Client: My target is an Hpt domain protein from Rhodobacterales, and the site is a mostly helical surface. My binder is a nanobody.

Target sequence: MIDWDRVRNLRDEIGADAFEEVVDLFLEEVQTEIDRLRAPREALDIEGQLHFLKGSALNLGFIAFSDLCHAGEAAAAAGQGGRVDLTEILCCFEQSKAAFLAGLTAEVMAA

Starting nanobody: EVQLVESGGGLVQPGRSLTLSCAASGFTVSSMIMGWYRQAPGKQRELVAAIFRERIKYIDSVRGRFTISRDNAKNSIYLQMNSLRPEDTALYYCARLWSVEDSEDAVAYWGQGTQVTVSS

Predicted complex (target, then binder):
């Protein structure tokens, strides 16, 4: 669910002293976009919103979530946006965030 | 409403200098990883330089010639390009980054790009 090697690489790139702050900012930004997906479907830019979420997910190591965003983005690009299971995507995000926060100290901070 | 607006590109002779500017809106540049990418004709976009707090990264081909900087009061970043070479010819993009990895997947937002052409 989480690529901890990717998360450790991000920590090394930005520095341990700034890592928690940057992760918090990224998660807030992602959560804001997640909340926008709960709007009525006709108000959504599904392709663009899932593209953004895919990019953020790849860099935060949310592998399972990134795969769903990628599949949904591709479906929307092909005119099949109405078939995207947004409930599955939202559920996967919640599970990924919980796993990330639960493992962050043991996998990244304590090392 | 994140916007990145580049300026300062142009046609210059080899050995000359240019300064690229990027004005950001919708976020505070001092809080984020920022960078410059470039795309030469027929090539993929590649990272040129990145800045986050006191940390700066350059690719090897520009190290010592290019300087990235940040002006927090103007919410802007800059790329000072000295000793320009024909191989520096590219469309230069300001970018807000998720990471400093040389990959388009590391980019959260792109600017529109500003053309730099280095020709005799």
């Amino acid at each position: 669910m989480i690529d901890w090697d990717r998360v450790r690489n991000l920590r090394d790139e930005i520095g341990a002293d700034a890592f928690e702050e940057v992760v918090d900012l990224f998660l807030e930004e992602v959560q804001t976009e997640i909340d926008r997906l709960r709007a009525p479907r006709e108000a959504l830019d599904i392709e663009g919103q899932l593209h953004f979420l895919k990019g953020s997910a790849l860099n935060l190591g949310f592998i399972a979530f990134s795969d769903l965003c990628h599949a949904g983005e591709a479906a929307a690009a092909a005119g099949q946006g109405g078939r995207v299971d947004l409930t599955e995507i939202l559920c996967c995000f919640e599970q990924s965030k919980a796993a990330f926060l639960a493992g962050l100290t043991a996998e990244v901070m304590a090392a | 409403e994140v916007q990145l607006v580049e300026s300062g590109g142009g046609l210059v002779q080899p050995g000359r200098s240019l300064t690229l500017s990027c004005a950001a809106s919708g976020f505070t540049v001092s809080s984020m990883i920022m960078g410059w990418y470039r795309q030469a004709p027929g090539k993929q976009r590649e990272l040129v330089a990145a800045i986050f707090r006191e940390r700066i990264k350059y690719i090897d081909s520009v190290r010592g010639r290019f300087t990235i900087s940040r002006d927090n009061a103007k919410n802007s970043i800059y790329l000072q390009m000295n000793s320009l070479r024909p191989e520096d010819t590219a469309l230069y993009y300001c970018a807000r980054l998720w990471s400093v990895e040389d990959s388009e997947d590391a980019v959260a937002y792109w600017g529109q790009g500003t053309q730099v052409t280095v020709s005799s």

Consultant: Every structure and outcome here is computed, not measured. Numbering runs sequentially along each chain, without an antibody scheme.

Client: Binder W98, in CDR3, lies against target F26, F52, G55, S56 and N59. Is W98F worth synthesizing if my goal is tighter binding?

Consultant: No, it is predicted to bind worse. The variant has no reliable placement on the target, so its contacts are unknown. The smaller ring may fill that broad patch less well. The starting design remains the incumbent, the best so far.

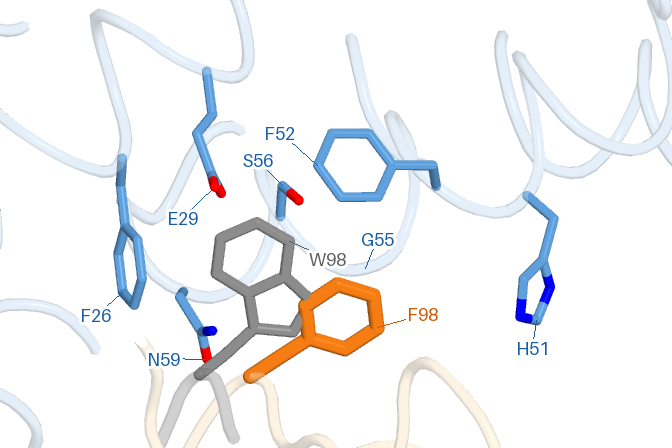
W98F near target F26, F52 and N59, with the old side chain gray, the new one orange and target residues blue. The close-ups each come from a single predicted structure, whose polar contacts are dashed; the discussion ignores those that don't recur across predictions.

Client: Can I order W98V, putting a small branched residue on that same patch, without worrying about losing binding?

Consultant: Yes, predicted binding holds about steady, but the nanobody sits differently. Valine touches only target F26 and N59, so the new placement may compensate for the missing ring. The incumbent keeps W98.

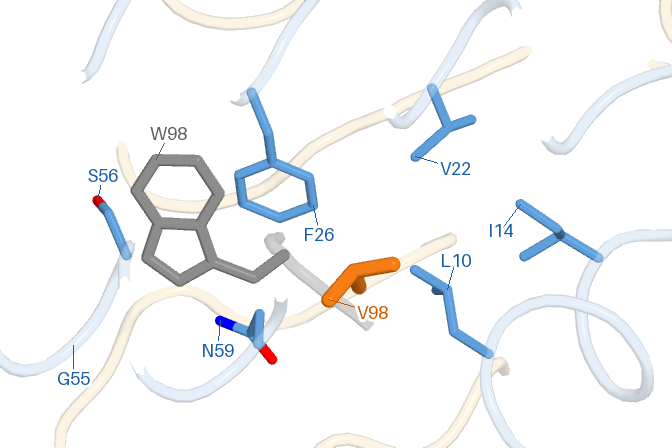
W98V with target residues including I14, V22, F26 and N59.

Client: Binder S31, in CDR1, just grazes target L25. Is S31K going to bind worse?

Consultant: No, the prediction is better. Lysine also only grazes L25, so the contacts don't explain the gain. Its positive charge might suit a site with several acidic residues. S31K joins the incumbent.

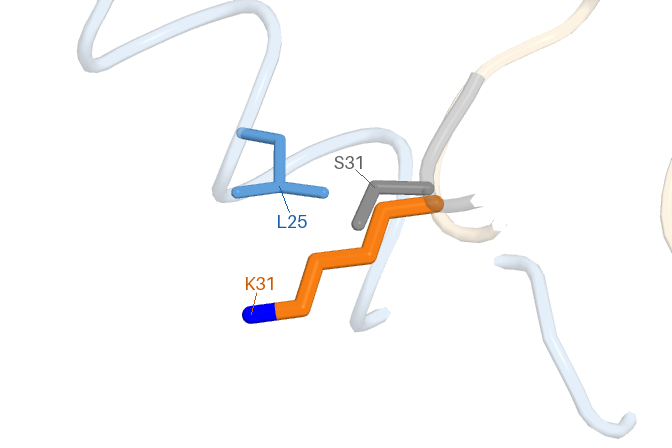
S31K beside target L25.

Client: With K31 in place, binder W98 touches target F26, E29, F52, G55, S56 and N59. Is W98V a neutral edit on this background?

Consultant: No, it is predicted to be very detrimental, and no trustworthy bound arrangement emerges. The earlier tolerance of valine may depend on an alternative placement that this background doesn't support. An edit's result need not transfer between backgrounds. W98 stays.

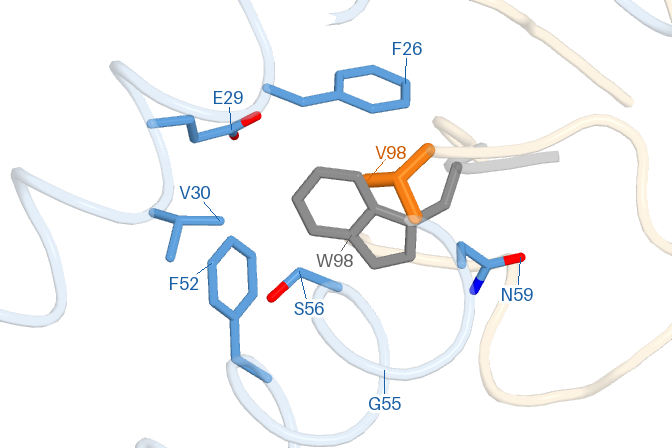
W98V laid onto the earlier design's pose, near target F26, E29, F52 and N59.

Client: Binder R55, in CDR2, rests on target I14 and hydrogen-bonds to its backbone. Before I put R55L on the order sheet, does it hurt binding?

Consultant: Yes, modelled binding suffers. Leucine still meets I14, but its side chain cannot donate a hydrogen bond. Binder R53 also leaves target A18, and binder Y109 loses its hydrogen bond to target E29. Arginine's polar tip probably helps seat the nanobody, and the incumbent keeps it.

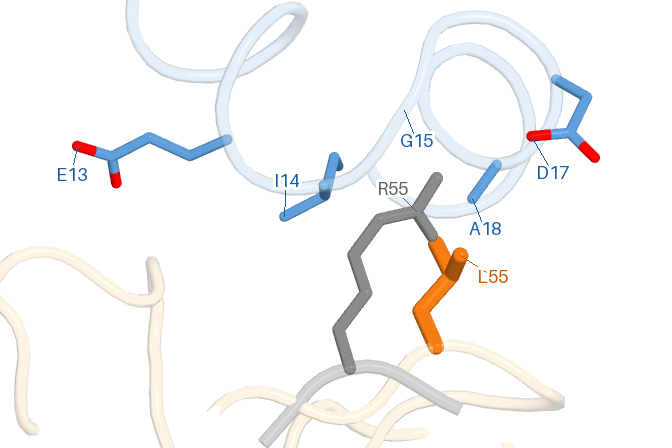
R55L among target E13, I14, G15, D17 and A18.

Client: Binder S99, in CDR3, hydrogen-bonds to target N59. What is the expected affinity change for S99V?

Consultant: A predicted decrease. Valine only brushes N59, and the nanobody docks differently. Replacing the hydroxyl with branched hydrocarbon likely removes a bond that helps position the loop. S99 is retained.

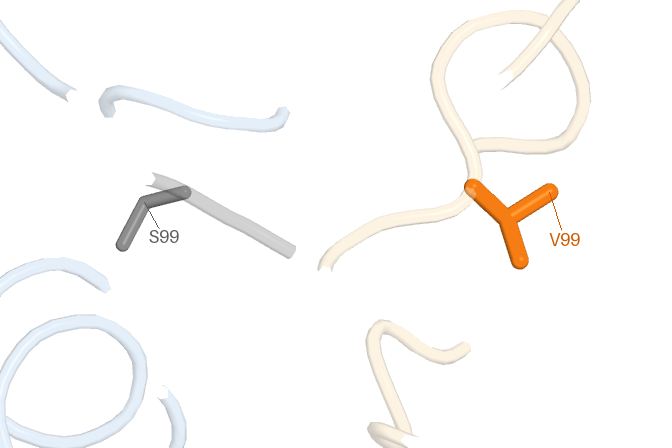
S99V, with the old binder laid onto the new pose and no target residue close enough to draw.

Client: Binder V100, also in CDR3, leans on target E13 and hydrogen-bonds to it through the binder backbone. Is V100F worth making for tighter binding?

Consultant: Yes, likely worth it, since computed binding improves. Phenylalanine keeps both interactions and adds no new partner. The ring may cover more of the glutamate's hydrocarbon stem, though the contacts alone don't settle that. The incumbent now carries K31 and F100.

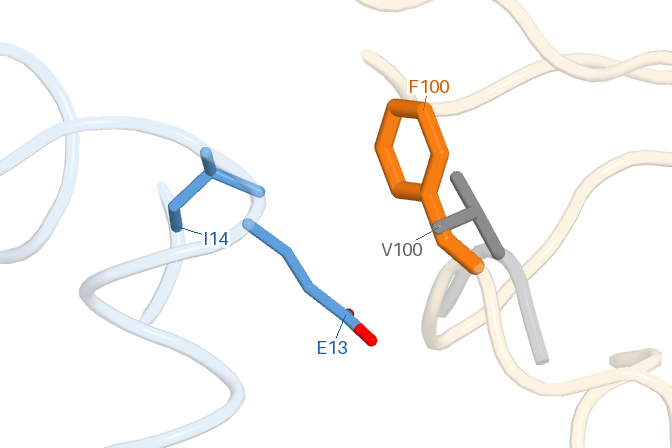
V100F next to target E13 and I14.

Client: The binder's own F52, in CDR2, sits against target I14, A18 and V22. Can I order F52V without fear of losing binding?

Consultant: Yes, binding is expected to improve. Valine keeps only I14, and binder W98 loses target E29, but CDR1 gains packing: binder K31 on target L25, binder M32 on target F26, and binder I33 on target V22. Removing the bulky ring plausibly lets the neighboring loop settle onto these hydrophobic residues. F52V is carried forward.

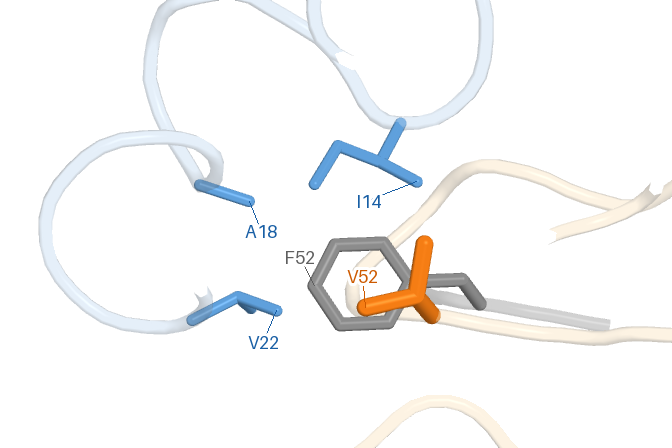
Binder F52V facing target I14, A18 and V22.

Client: Binder L97, in CDR3, makes only glancing contact with target F26. Will L97I bind worse?

Consultant: No, about equally in the prediction. Isoleucine is just as marginal to F26, while binder R55 picks up target G15. A hydrophobic residue of the same size seems to serve equally well. The incumbent keeps L97.

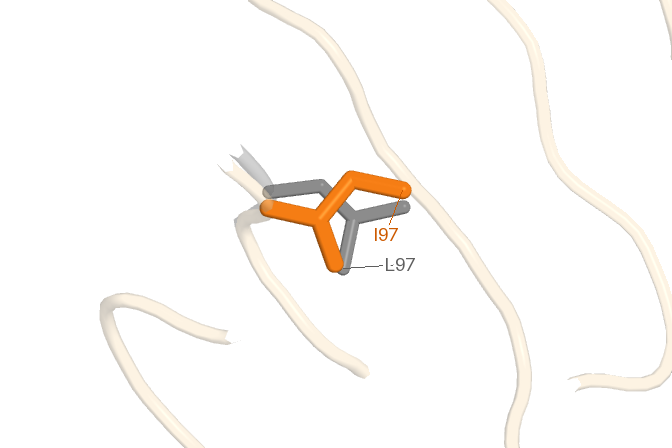
L97I, with no target residue near enough to be shown.

Client: Binder K31 now lies against target L25. Is K31L neutral as far as binding goes?

Consultant: No, it is modelled as detrimental. Leucine also lies against L25, so lost contact isn't the explanation. Lysine may offer both a hydrocarbon stem for packing and a charge that suits nearby target E21, although no salt bridge appears. K31 stays.

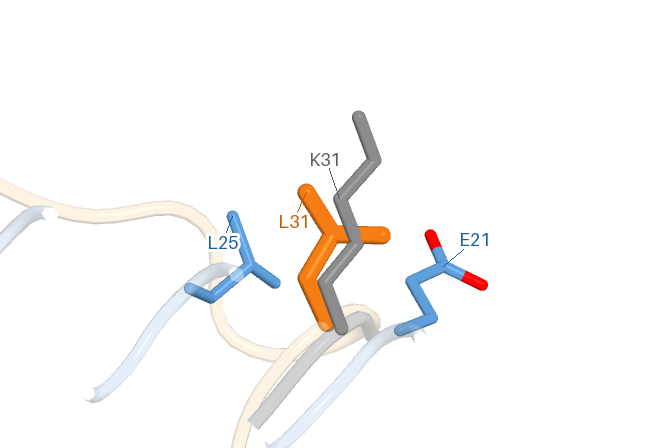
K31L alongside target E21 and L25.

Client: Binder M32, in CDR1, contacts target L25 and F26. Before M32F goes on the order sheet, does it hurt binding?

Consultant: Yes, predicted binding drops. Phenylalanine reaches the same residues, leaving the cause unclear. Flexible methionine may follow this helix surface better than a rigid ring can. The incumbent is unchanged.

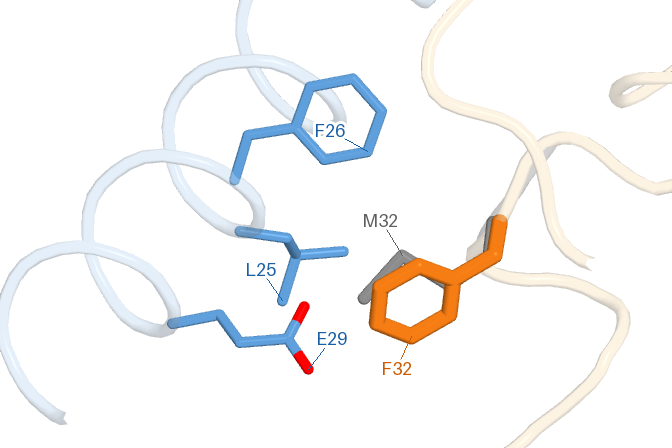
M32F near target L25, F26 and E29.

Client: Binder Y109, in CDR3, hydrogen-bonds to target E29 and rests against target F52. What affinity change should I expect from Y109L?

Consultant: A large computed decrease. Leucine makes no consistent contact with the target, and binder M32 loses target F26. Tyrosine appears to do two jobs, with its ring on an aromatic neighbor and its hydroxyl reaching a carboxylate. The shorter, nonpolar leucine does neither, so Y109 remains.

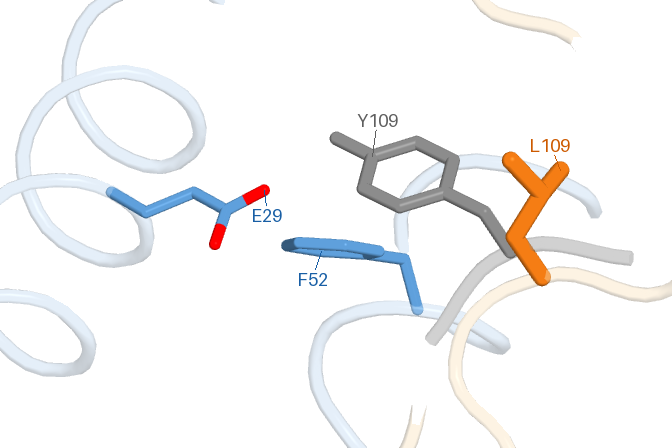
Y109L with target E29 and F52.

Client: In the current incumbent, binder W98 covers target F26, F52, G55, S56 and N59. Is W98F worth synthesizing here?

Consultant: No, it is predicted to bind far worse. Phenylalanine touches the same residues, and binder R55 gains target G15. However, binder M32 and I33 lose target F26 and V22 respectively, and binder S99 loses its bond to target N59. The larger indole probably supports a fit that those other contacts need. W98 is kept.

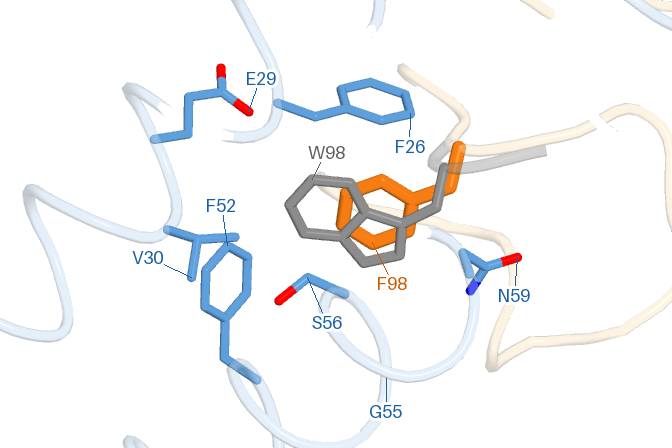
W98F amid target residues including F26, F52, G55, S56 and N59.

Client: Returning to binder K31 and its packing against target L25, can I safely order K31G?

Consultant: No, binding is expected to fall. Glycine gives up L25 and only skims target E21 and V22. Binder R53 gains a hydrogen bond to the backbone of target D17, but binder M32 loses target F26. Removing the side chain sacrifices charge and packing, and may loosen CDR1. The incumbent stands.

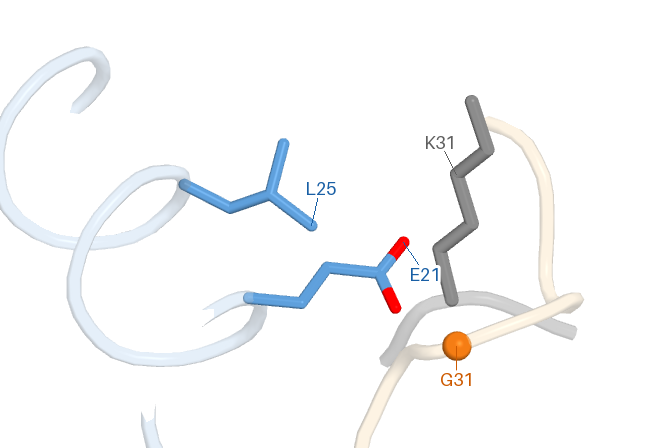
K31G beside target E21 and L25.

Client: Binder R96, in CDR3, forms a salt bridge with target E29. Is R96S going to bind worse?

Consultant: Yes, far worse by prediction. Serine has no stable partner on the target. Binder W98 trades target G55 for V30, binder F100 stops packing against target E13, and binder R55 gains target G15. The charge pair likely anchors CDR3, and serine has neither the reach nor the charge to replace it. R96 stays.

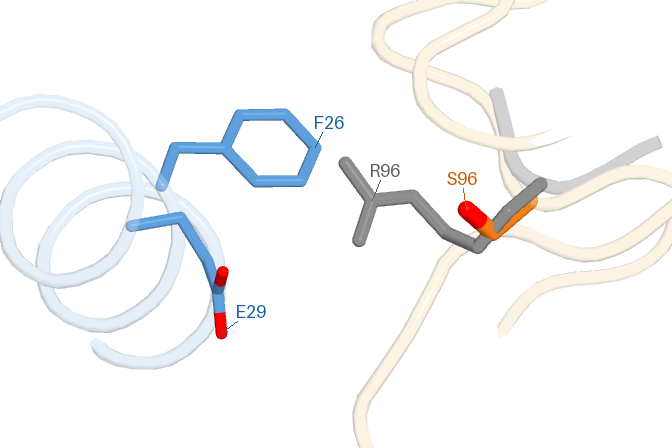
R96S near target F26 and E29.

Client: Back at binder L97, which hardly reaches target F26, is L97F a neutral edit?

Consultant: No, the modelled loss is large. The ring makes no more of F26, while binder I33 comes away from target V22 and F26. Since isoleucine is tolerated, the likely problem is extra bulk disturbing how the binder's loops fit together. The incumbent keeps leucine.

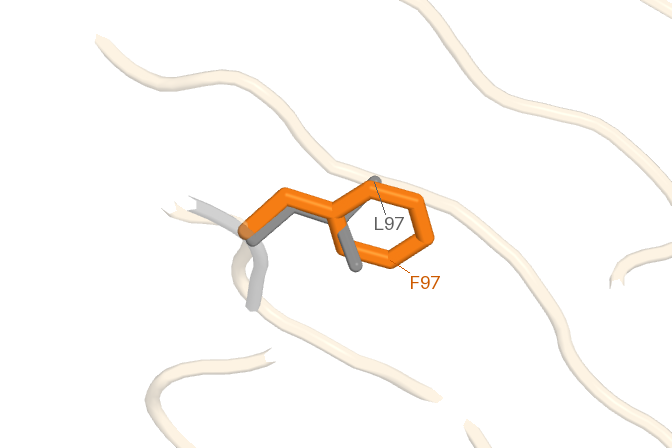
L97F, with no target residue within drawing range.

Client: Binder S99 has its hydrogen bond to target N59. Before I add S99N to the order, does it hurt binding?

Consultant: Yes, predicted binding suffers greatly. Asparagine still bonds to N59, but binder F100 loses both its backbone hydrogen bond and its packing with target E13, and binder I33 loses target F26. Taken with the valine variant, this suggests the position needs a side chain that is both polar and very small. S99 remains.

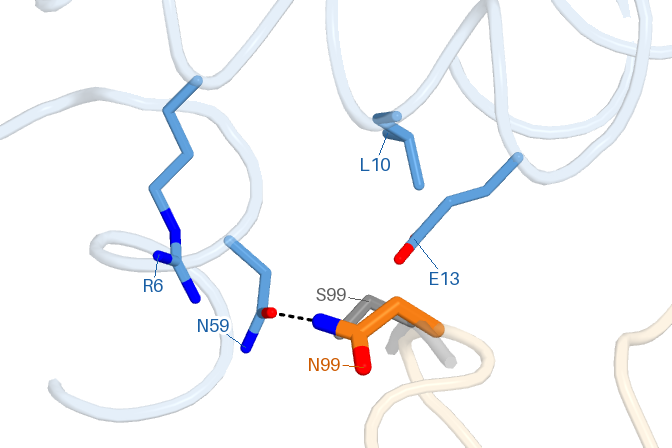
S99N among target R6, L10, E13 and N59.

Client: Which design comes out best overall?

Consultant: The incumbent carrying S31K, F52V and V100F. It is predicted to bind far better than the start, and its interface is modelled with confidence.

Final sequence: EVQLVESGGGLVQPGRSLTLSCAASGFTVSKMIMGWYRQAPGKQRELVAAIVRERIKYIDSVRGRFTISRDNAKNSIYLQMNSLRPEDTALYYCARLWSFEDSEDAVAYWGQGTQVTVSS

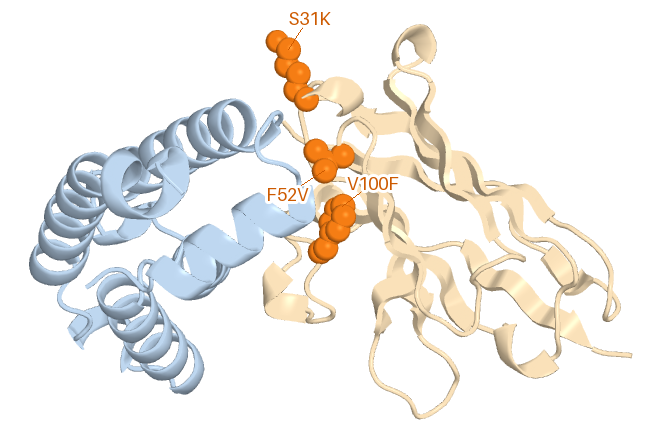
The final complex, with the target pale blue, the binder pale orange and the side chains from S31K, F52V and V100F as orange spheres.

Client: So what does this target want from a binder?

Consultant: The predictions favor a CDR3 built around tryptophan at binder 98, spanning target F26, F52, G55, S56 and N59. Target E29 is best met by both arginine at binder 96 and tyrosine at 109. Serine suits binder 99, bonding to target N59, and phenylalanine beats valine at binder 100, against target E13. Binder 97 takes leucine or isoleucine.

In the binder's other loops, they favor lysine at 31, flexible methionine at 32 and compact valine at 52, which seems to let CDR1 reach target V22, L25 and F26. Arginine at binder 55 rests on target I14 and bonds to the target backbone, at D12 in the final design. Salt bridges from binder R53 to target E21 and binder E101 to target R6 also appear, as do binder D105's contacts with target L58 and N59, but no variant edits those positions.

The predictions argue against shrinking binder 98, stripping the charged or polar groups from 31, 55, 96, 99 or 109, and adding bulk at 32, 97 or 99. They favor judging each edit across the whole interface, because a residue can keep its own contacts while its neighbors lose theirs.